The starting design is a 117-residue nanobody modelled against profilin, a small actin-binding protein, here from a jawed vertebrate. It sits across helices from the two ends of the target's chain, holding on mainly through CDR2 and CDR3.

Target: MSWQSYVDNLMADGSCQDAAIVGYTDAKYVWASSEGGTFSGITADEIDVIVGKDREAFFTNGLTLGKKKCSVIRDSLPLDGDWTMDIRTKSQGGEPTYNVSVGRAGKVLVLVMGKEGTHGGQLNKKAFSMAEYLRRAGY

Starting nanobody: QLQLVESGGGLVQAGGSMRLSCAASGFSYIPAMGWHRQAPGKQRELVAKIFSIFTMYDDSVKGRFTISRDNTKNTVYLQMNSLKVEDTAVYYCAAEVNRGGELVTYWGQGTQVTVSS

Folding the sequences together gives this model.
Amino acid sequence: MSWQSYVDNLMADGSCQDAAIVGYTDAKYVWASSEGGTFSGITADEIDVIVGKDREAFFTNGLTLGKKKCSVIRDSLPLDGDWTMDIRTKSQGGEPTYNVSVGRAGKVLVLVMGKEGTHGGQLNKKAFSMAEYLRRAGY
Amino acid sequence: QLQLVESGGGLVQAGGSMRLSCAASGFSYIPAMGWHRQAPGKQRELVAKIFSIFTMYDDSVKGRFTISRDNTKNTVYLQMNSLKVEDTAVYYCAAEVNRGGELVTYWGQGTQVTVSS
């Protein structure tokens, strides 16, 4: 199975508008993402902010994902047994905000972005569950 | 002793249905279970996999096949509907088990599914 198959699986129930598998160790780039989505533009610098030791600055300054400005809602990415981070896009020109969840495996991050109105808890569970599987699979 | 025992294979007419079962014994925890198939002269290919809250299917079986799992019995099922002659193959149960921080696949002996026109 290709990495795109995991992205397609995350997208399959229609709750998400974007999904990605992103390396954060030696292979620090997007391994697979939804075609034409925001996550396809995630950079190494953006990855470094997500996995970095500074867990405070992004609450004040936000962060970007594929240059999309976002607020950080909750950070448990370093917390063993949780390994998740919840993010929300910022509105630009009156567009809706969207919830984003990040799950951390050993070598990859799982990112999902909900459609308008998708609950953050649903996205968090999806990101966590896929990352947990990939972590146990050695990723 | 780790064992995977498939059942339910056989001969079926095109358009028909068949259910495969696979019981796993001797495993403490199985992160993923699934089905692969191998037609004569072809490579073994993934048919369906179930892991955590997710299921994955090969495109050729989507909408026709359904994988399910009974964790209380460590048993995986493959419900095959609207069968086609092209589905003729040996179907292998697979269990992905964590060993040394990586998933290792254990295989059943296989069960023949033959779809006649």

Residues are numbered sequentially along each chain, with no antibody scheme. In CDR2, Phe54 nestles among the target's Asn9, Leu10, Lys126, Ser129 and Met130, while Phe51 rests on target Met130 and Tyr133. The binder's Lys49 and Glu96 both hydrogen-bond to that tyrosine, and Leu103 in CDR3 lies against target Tyr133, Arg136 and Ala137. All structures and binding effects described here are computed, not measured.

Each trial alters the best design so far, called the parent. Trial 1 combines Y29R in CDR1 with N98S and E102K in CDR3, and predicted affinity increases. All three old side chains only graze target Arg136. Ser98 and Lys102 do the same, and Arg29 finds no lasting partner, so the contacts do not explain the gain. The three changes are carried forward together.

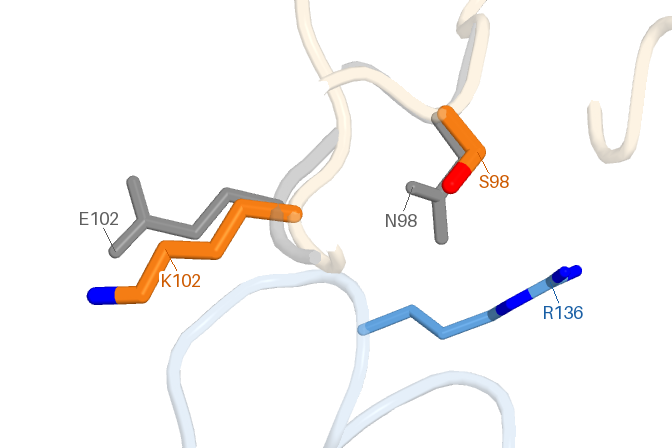
E102K and N98S near target Arg136, with the old binder laid onto the new pose, old side chains in gray, new ones in orange and target residues in blue. The close-ups each come from a single predicted structure, whose polar contacts are dashed; some don't hold up in repeat predictions, and the text doesn't count them.

Trial 2 makes F51L, S52T and F54L in CDR2. Computed binding drops sharply. In the parent, both phenylalanines press on target Met130 and its neighbours, while Ser52 just brushes target Ser129. The variant cannot be placed reliably, so its contacts are unknown. Leucine may be too small to stand in for the rings, though this trial cannot separate the three changes.

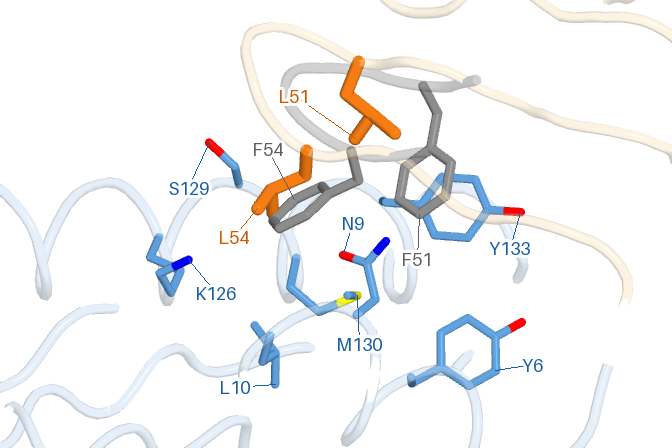
F54L and F51L, with target Tyr6, Asn9, Leu10, Lys126, Ser129, Met130 and Tyr133.

With M56F in trial 3, predicted binding is weaker. This CDR2 methionine runs along target Met1, Ser5, Tyr6 and Asn9, whereas phenylalanine reaches only Met1 and Ser5. A rigid ring may fit this surface less well than a flexible chain. A new hydrogen bond from binder Ser98 to target Arg136 does not make up the difference.

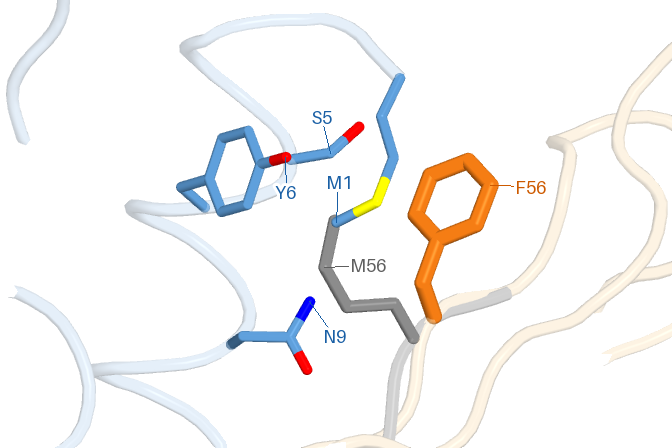
M56F beside target Met1, Ser5, Tyr6 and Asn9.

Trial 4 tries L103E, and predicted affinity decreases. Leucine touches target Tyr133, Arg136 and Ala137 and shares a backbone hydrogen bond with Arg136. Glutamate keeps only the packing against Arg136, although binder Pro31, Ala32 and Ser52 pick up contacts. An acid beside an arginine looks attractive, but covering the tyrosine and alanine with a nonpolar group seems to be worth more.

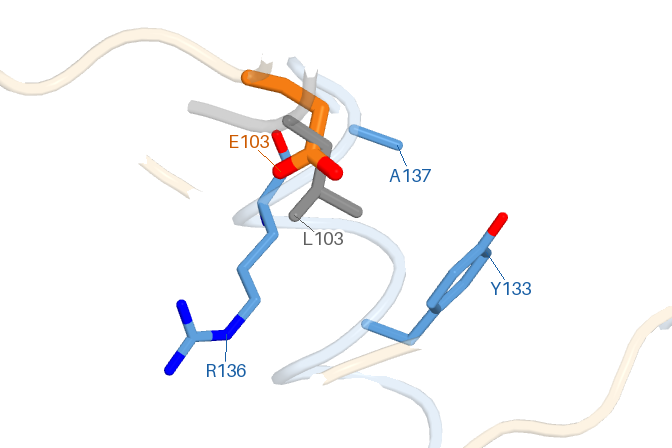
L103E beside target Tyr133, Arg136 and Ala137.

In trial 5, F54L comes alone, and predicted binding is far weaker. The parent's ring bridges both target helices, from Asn9 and Leu10 across to Lys126, Ser129 and Met130. With leucine, no dependable binding arrangement emerges. This change is thus enough for a loss like that in trial 2, suggesting that the site needs a broad, flat ring as well as hydrophobicity.

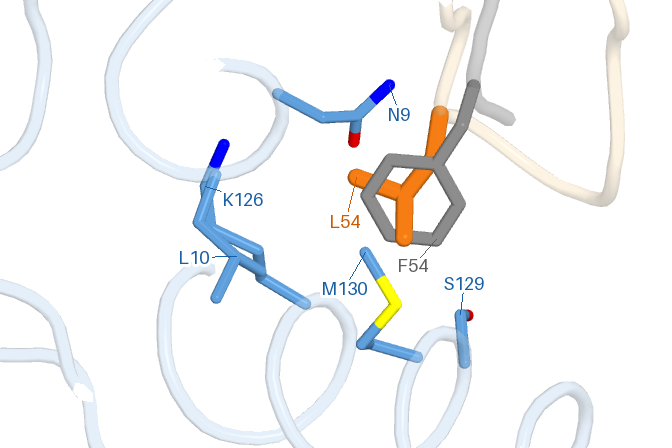
F54L among target Asn9, Leu10, Lys126, Ser129 and Met130.

Trial 6 introduces L103Q, and computed binding goes down. Glutamine gives up leucine's contact with target Tyr133 and only skims Arg136 and Ala137, while binder Pro31 and Lys49 gain some packing. Since a neutral polar residue also falls short, charge alone probably does not explain the glutamate result.

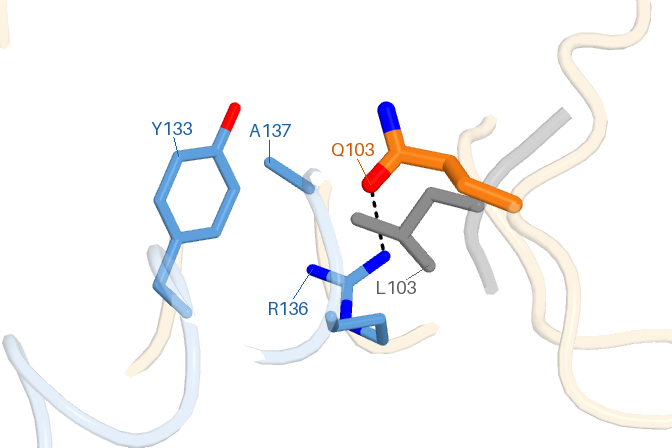
L103Q beside target Tyr133, Arg136 and Ala137.

Trial 7 puts P31D into CDR1. Predicted affinity increases greatly. Where proline hardly reaches target Arg136, aspartate lies against it and forms a salt bridge. The surroundings adjust too: binder Arg29 now pairs with target Glu132 and leans on Arg136, and binder Ile53 meets target Lys125, while Leu103 lets go of Arg136.

A plausible reading is that the new negative charge both holds the target's arginine and makes it easier for the binder's own arginine to settle nearby. Asp31 is kept, and this design becomes the parent.

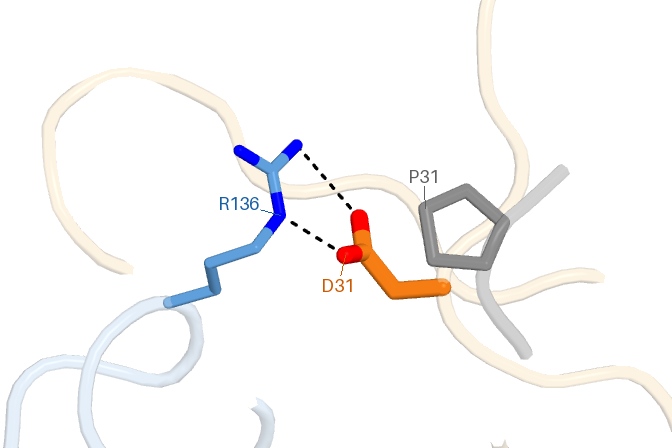
P31D next to target Arg136.

Trial 8 brings together R29W, F54W and L103V, and computed binding falls steeply. Trp29 still touches target Arg136 but cannot form the salt bridge to Glu132. Trp54 retains most of the old ring's neighbours and hydrogen-bonds to target Ser129, while the shorter Val103 loses target Tyr133. A backbone hydrogen bond between binder Gly101 and target Gly138 also disappears. Any of the three changes could contribute.

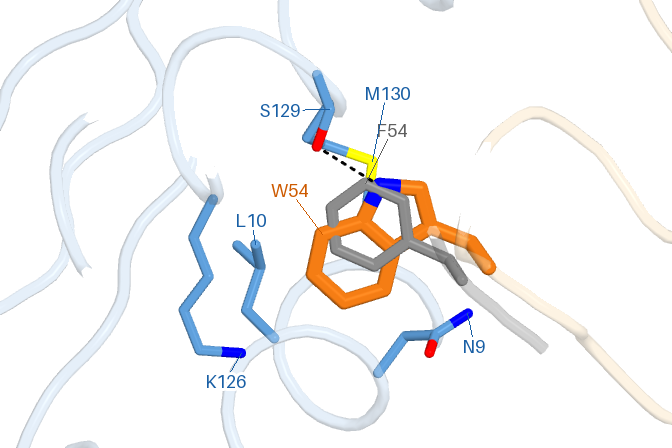
F54W among target Asn9, Leu10, Lys126, Ser129 and Met130.

R29H, T55Y and L103W make up trial 9, where predicted binding is weaker. His29 hydrogen-bonds to target Arg136, but the Glu132 salt bridge is gone. Tyr55 in CDR2 preserves the bond to target Asn9, which runs through the backbone. Trp103 covers target Tyr133 and Ala137 and adds Arg136, while binder Asp31 stops packing against that arginine. The wider reach may not repay the disturbance to the charged cluster.

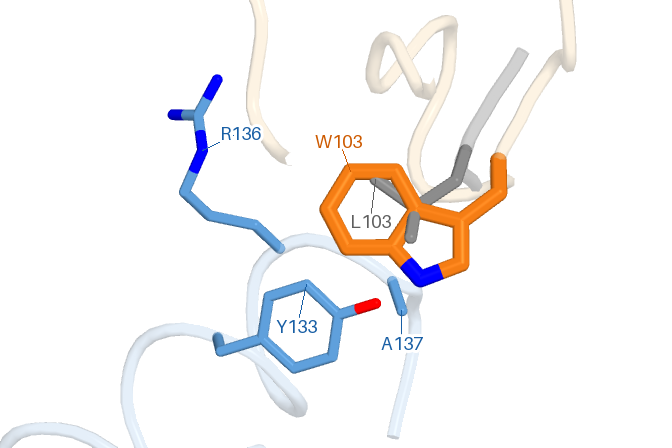
L103W beside target Tyr133, Arg136 and Ala137.

Trial 10, M56Q, leaves predicted affinity essentially unchanged. In this parent, methionine rests on target Tyr6 and Asn9. Glutamine only brushes Ser5 and Asn9, and binder Thr55 loses its backbone bond to Asn9. These contacts appear dispensable here, which hints that phenylalanine's earlier cost comes from its shape. The parent keeps Met56.

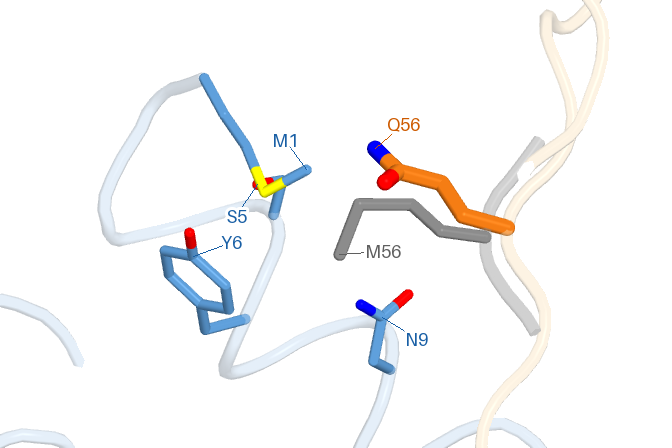
M56Q beside target Met1, Ser5, Tyr6 and Asn9.

After S98L in trial 11, computed binding goes down. The parent's serine tucks against target Arg136 and hydrogen-bonds to its backbone. Leucine has no hydroxyl for that bond and makes only glancing contact. Binder Leu103 regains Arg136, but Arg29 loses its hold on target Glu132 and Arg136, and Gly101 its bond to target Gly138. The extra bulk probably unsettles the neighbouring loops.

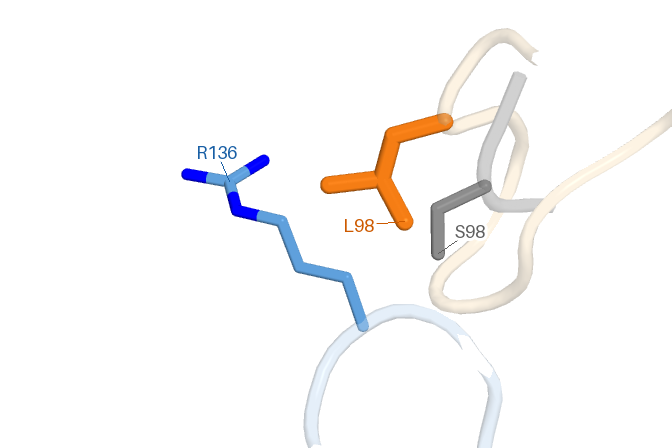
S98L next to target Arg136.

Trial 12 combines D31Y, K102W and L103M, and predicted affinity decreases markedly. Tyr31 offers target Arg136 a hydrogen bond in place of a salt bridge. Trp102 has no stable contact where lysine had faint ones, and Met103 trades target Tyr133 for Arg136. Binder Arg29 and Ser98 also lose their salt bridge and hydrogen bond, respectively. Lost charge pairing is a likely contributor, though no change is isolated.

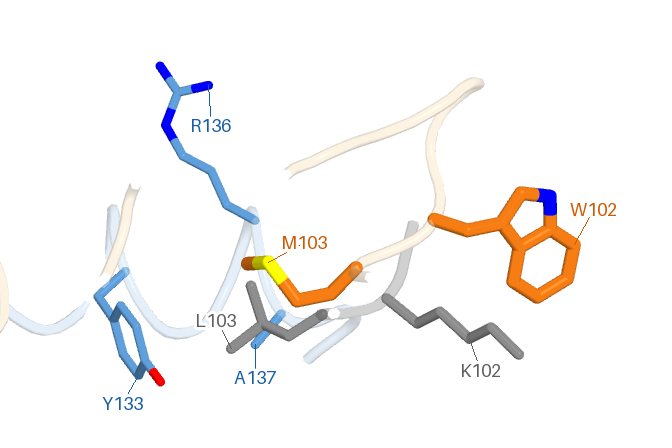
L103M and K102W near target Tyr133, Arg136 and Ala137.

In trial 13, the changes are R29S, A32P and L103I, and predicted binding is much weaker. Ser29 keeps none of arginine's contacts. Pro32 in CDR1 sits more firmly on target Tyr133 than alanine does, but Ile103 leaves Tyr133 and Ala137 for Arg136. Binder Asp31, Phe51 and Ile53 each lose some packing, suggesting a disturbance that spreads across the interface.

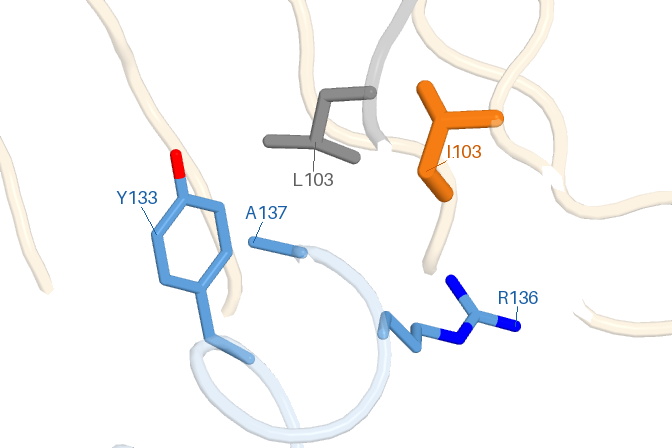
L103I beside target Tyr133, Arg136 and Ala137.

Trial 14 tests D31F, S52N and L103E. Computed binding goes down a long way. Phe31 lies against target Arg136 but has no charge to pair with it, Asn52 stays on the fringe as serine does, and Glu103 loses leucine's packing on target Tyr133 and Ala137. L103E already costs something alone in an earlier parent, and removing the salt bridge plausibly adds to that.

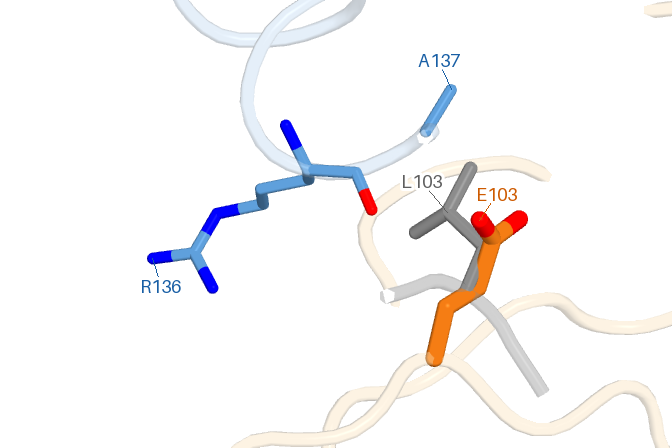
L103E near target Arg136 and Ala137, with the old binder laid onto the new pose.

With R29L, I53V and F54Y in trial 15, predicted affinity decreases sharply. Leu29 lacks the salt bridge to target Glu132, and Val53 no longer reaches target Lys125 and Ser129. Tyr54 occupies much the same site as phenylalanine and hydrogen-bonds to the backbone of target Lys126. Burying its hydroxyl may carry a cost, but the other two changes could equally explain the result.

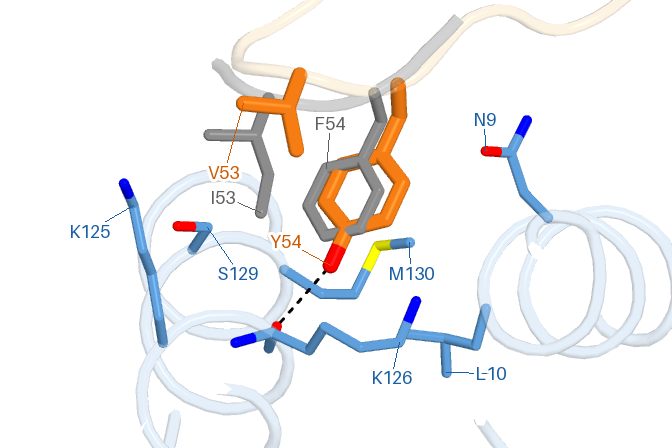
F54Y and I53V, with target Asn9, Leu10, Lys125, Lys126, Ser129 and Met130.

The best design overall comes from trial 7 and carries Y29R, P31D, N98S and E102K. Its predicted binding is far stronger than the starting design's, and its interface is modelled with confidence.

Final nanobody: QLQLVESGGGLVQAGGSMRLSCAASGFSRIDAMGWHRQAPGKQRELVAKIFSIFTMYDDSVKGRFTISRDNTKNTVYLQMNSLKVEDTAVYYCAAEVSRGGKLVTYWGQGTQVTVSS

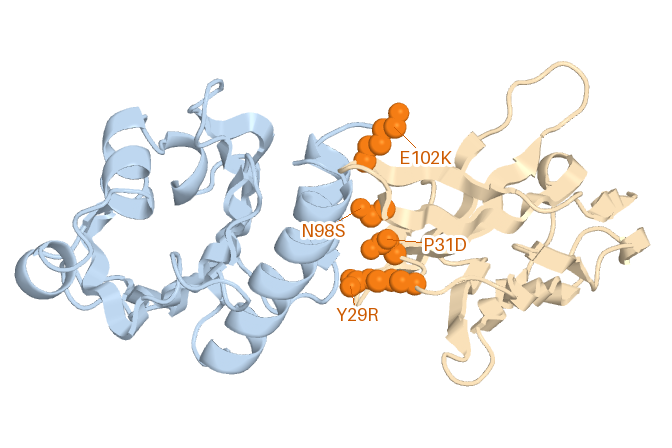
The whole final complex, with the target in pale blue, the binder in pale orange and side chains that differ from the start as orange spheres.

The predictions favor a binder with a hydrophobic core and a charged cluster beside it. In the core, Phe54 spans the two target helices, Phe51 covers target Tyr6, Met130 and Tyr133, and Ile53 rests on target Lys125 and Ser129. Leu103 lies over target Tyr133 and Ala137, and no design that replaces it matches its parent. Lys49 and Glu96 hydrogen-bond to Tyr133, though neither is tested.

Around target Arg136, the clearest preference is for an acid at binder position 31. The modelled contacts also support arginine at 29 to pair with target Glu132, although that position never changes alone, and a small hydrogen-bonding residue at 98. Position 56 tolerates flexible methionine or glutamine. The predictions argue against shrinking Phe54 to leucine, making 103 polar, placing phenylalanine at 56 or leucine at 98, and combinations of changes that break either salt bridge.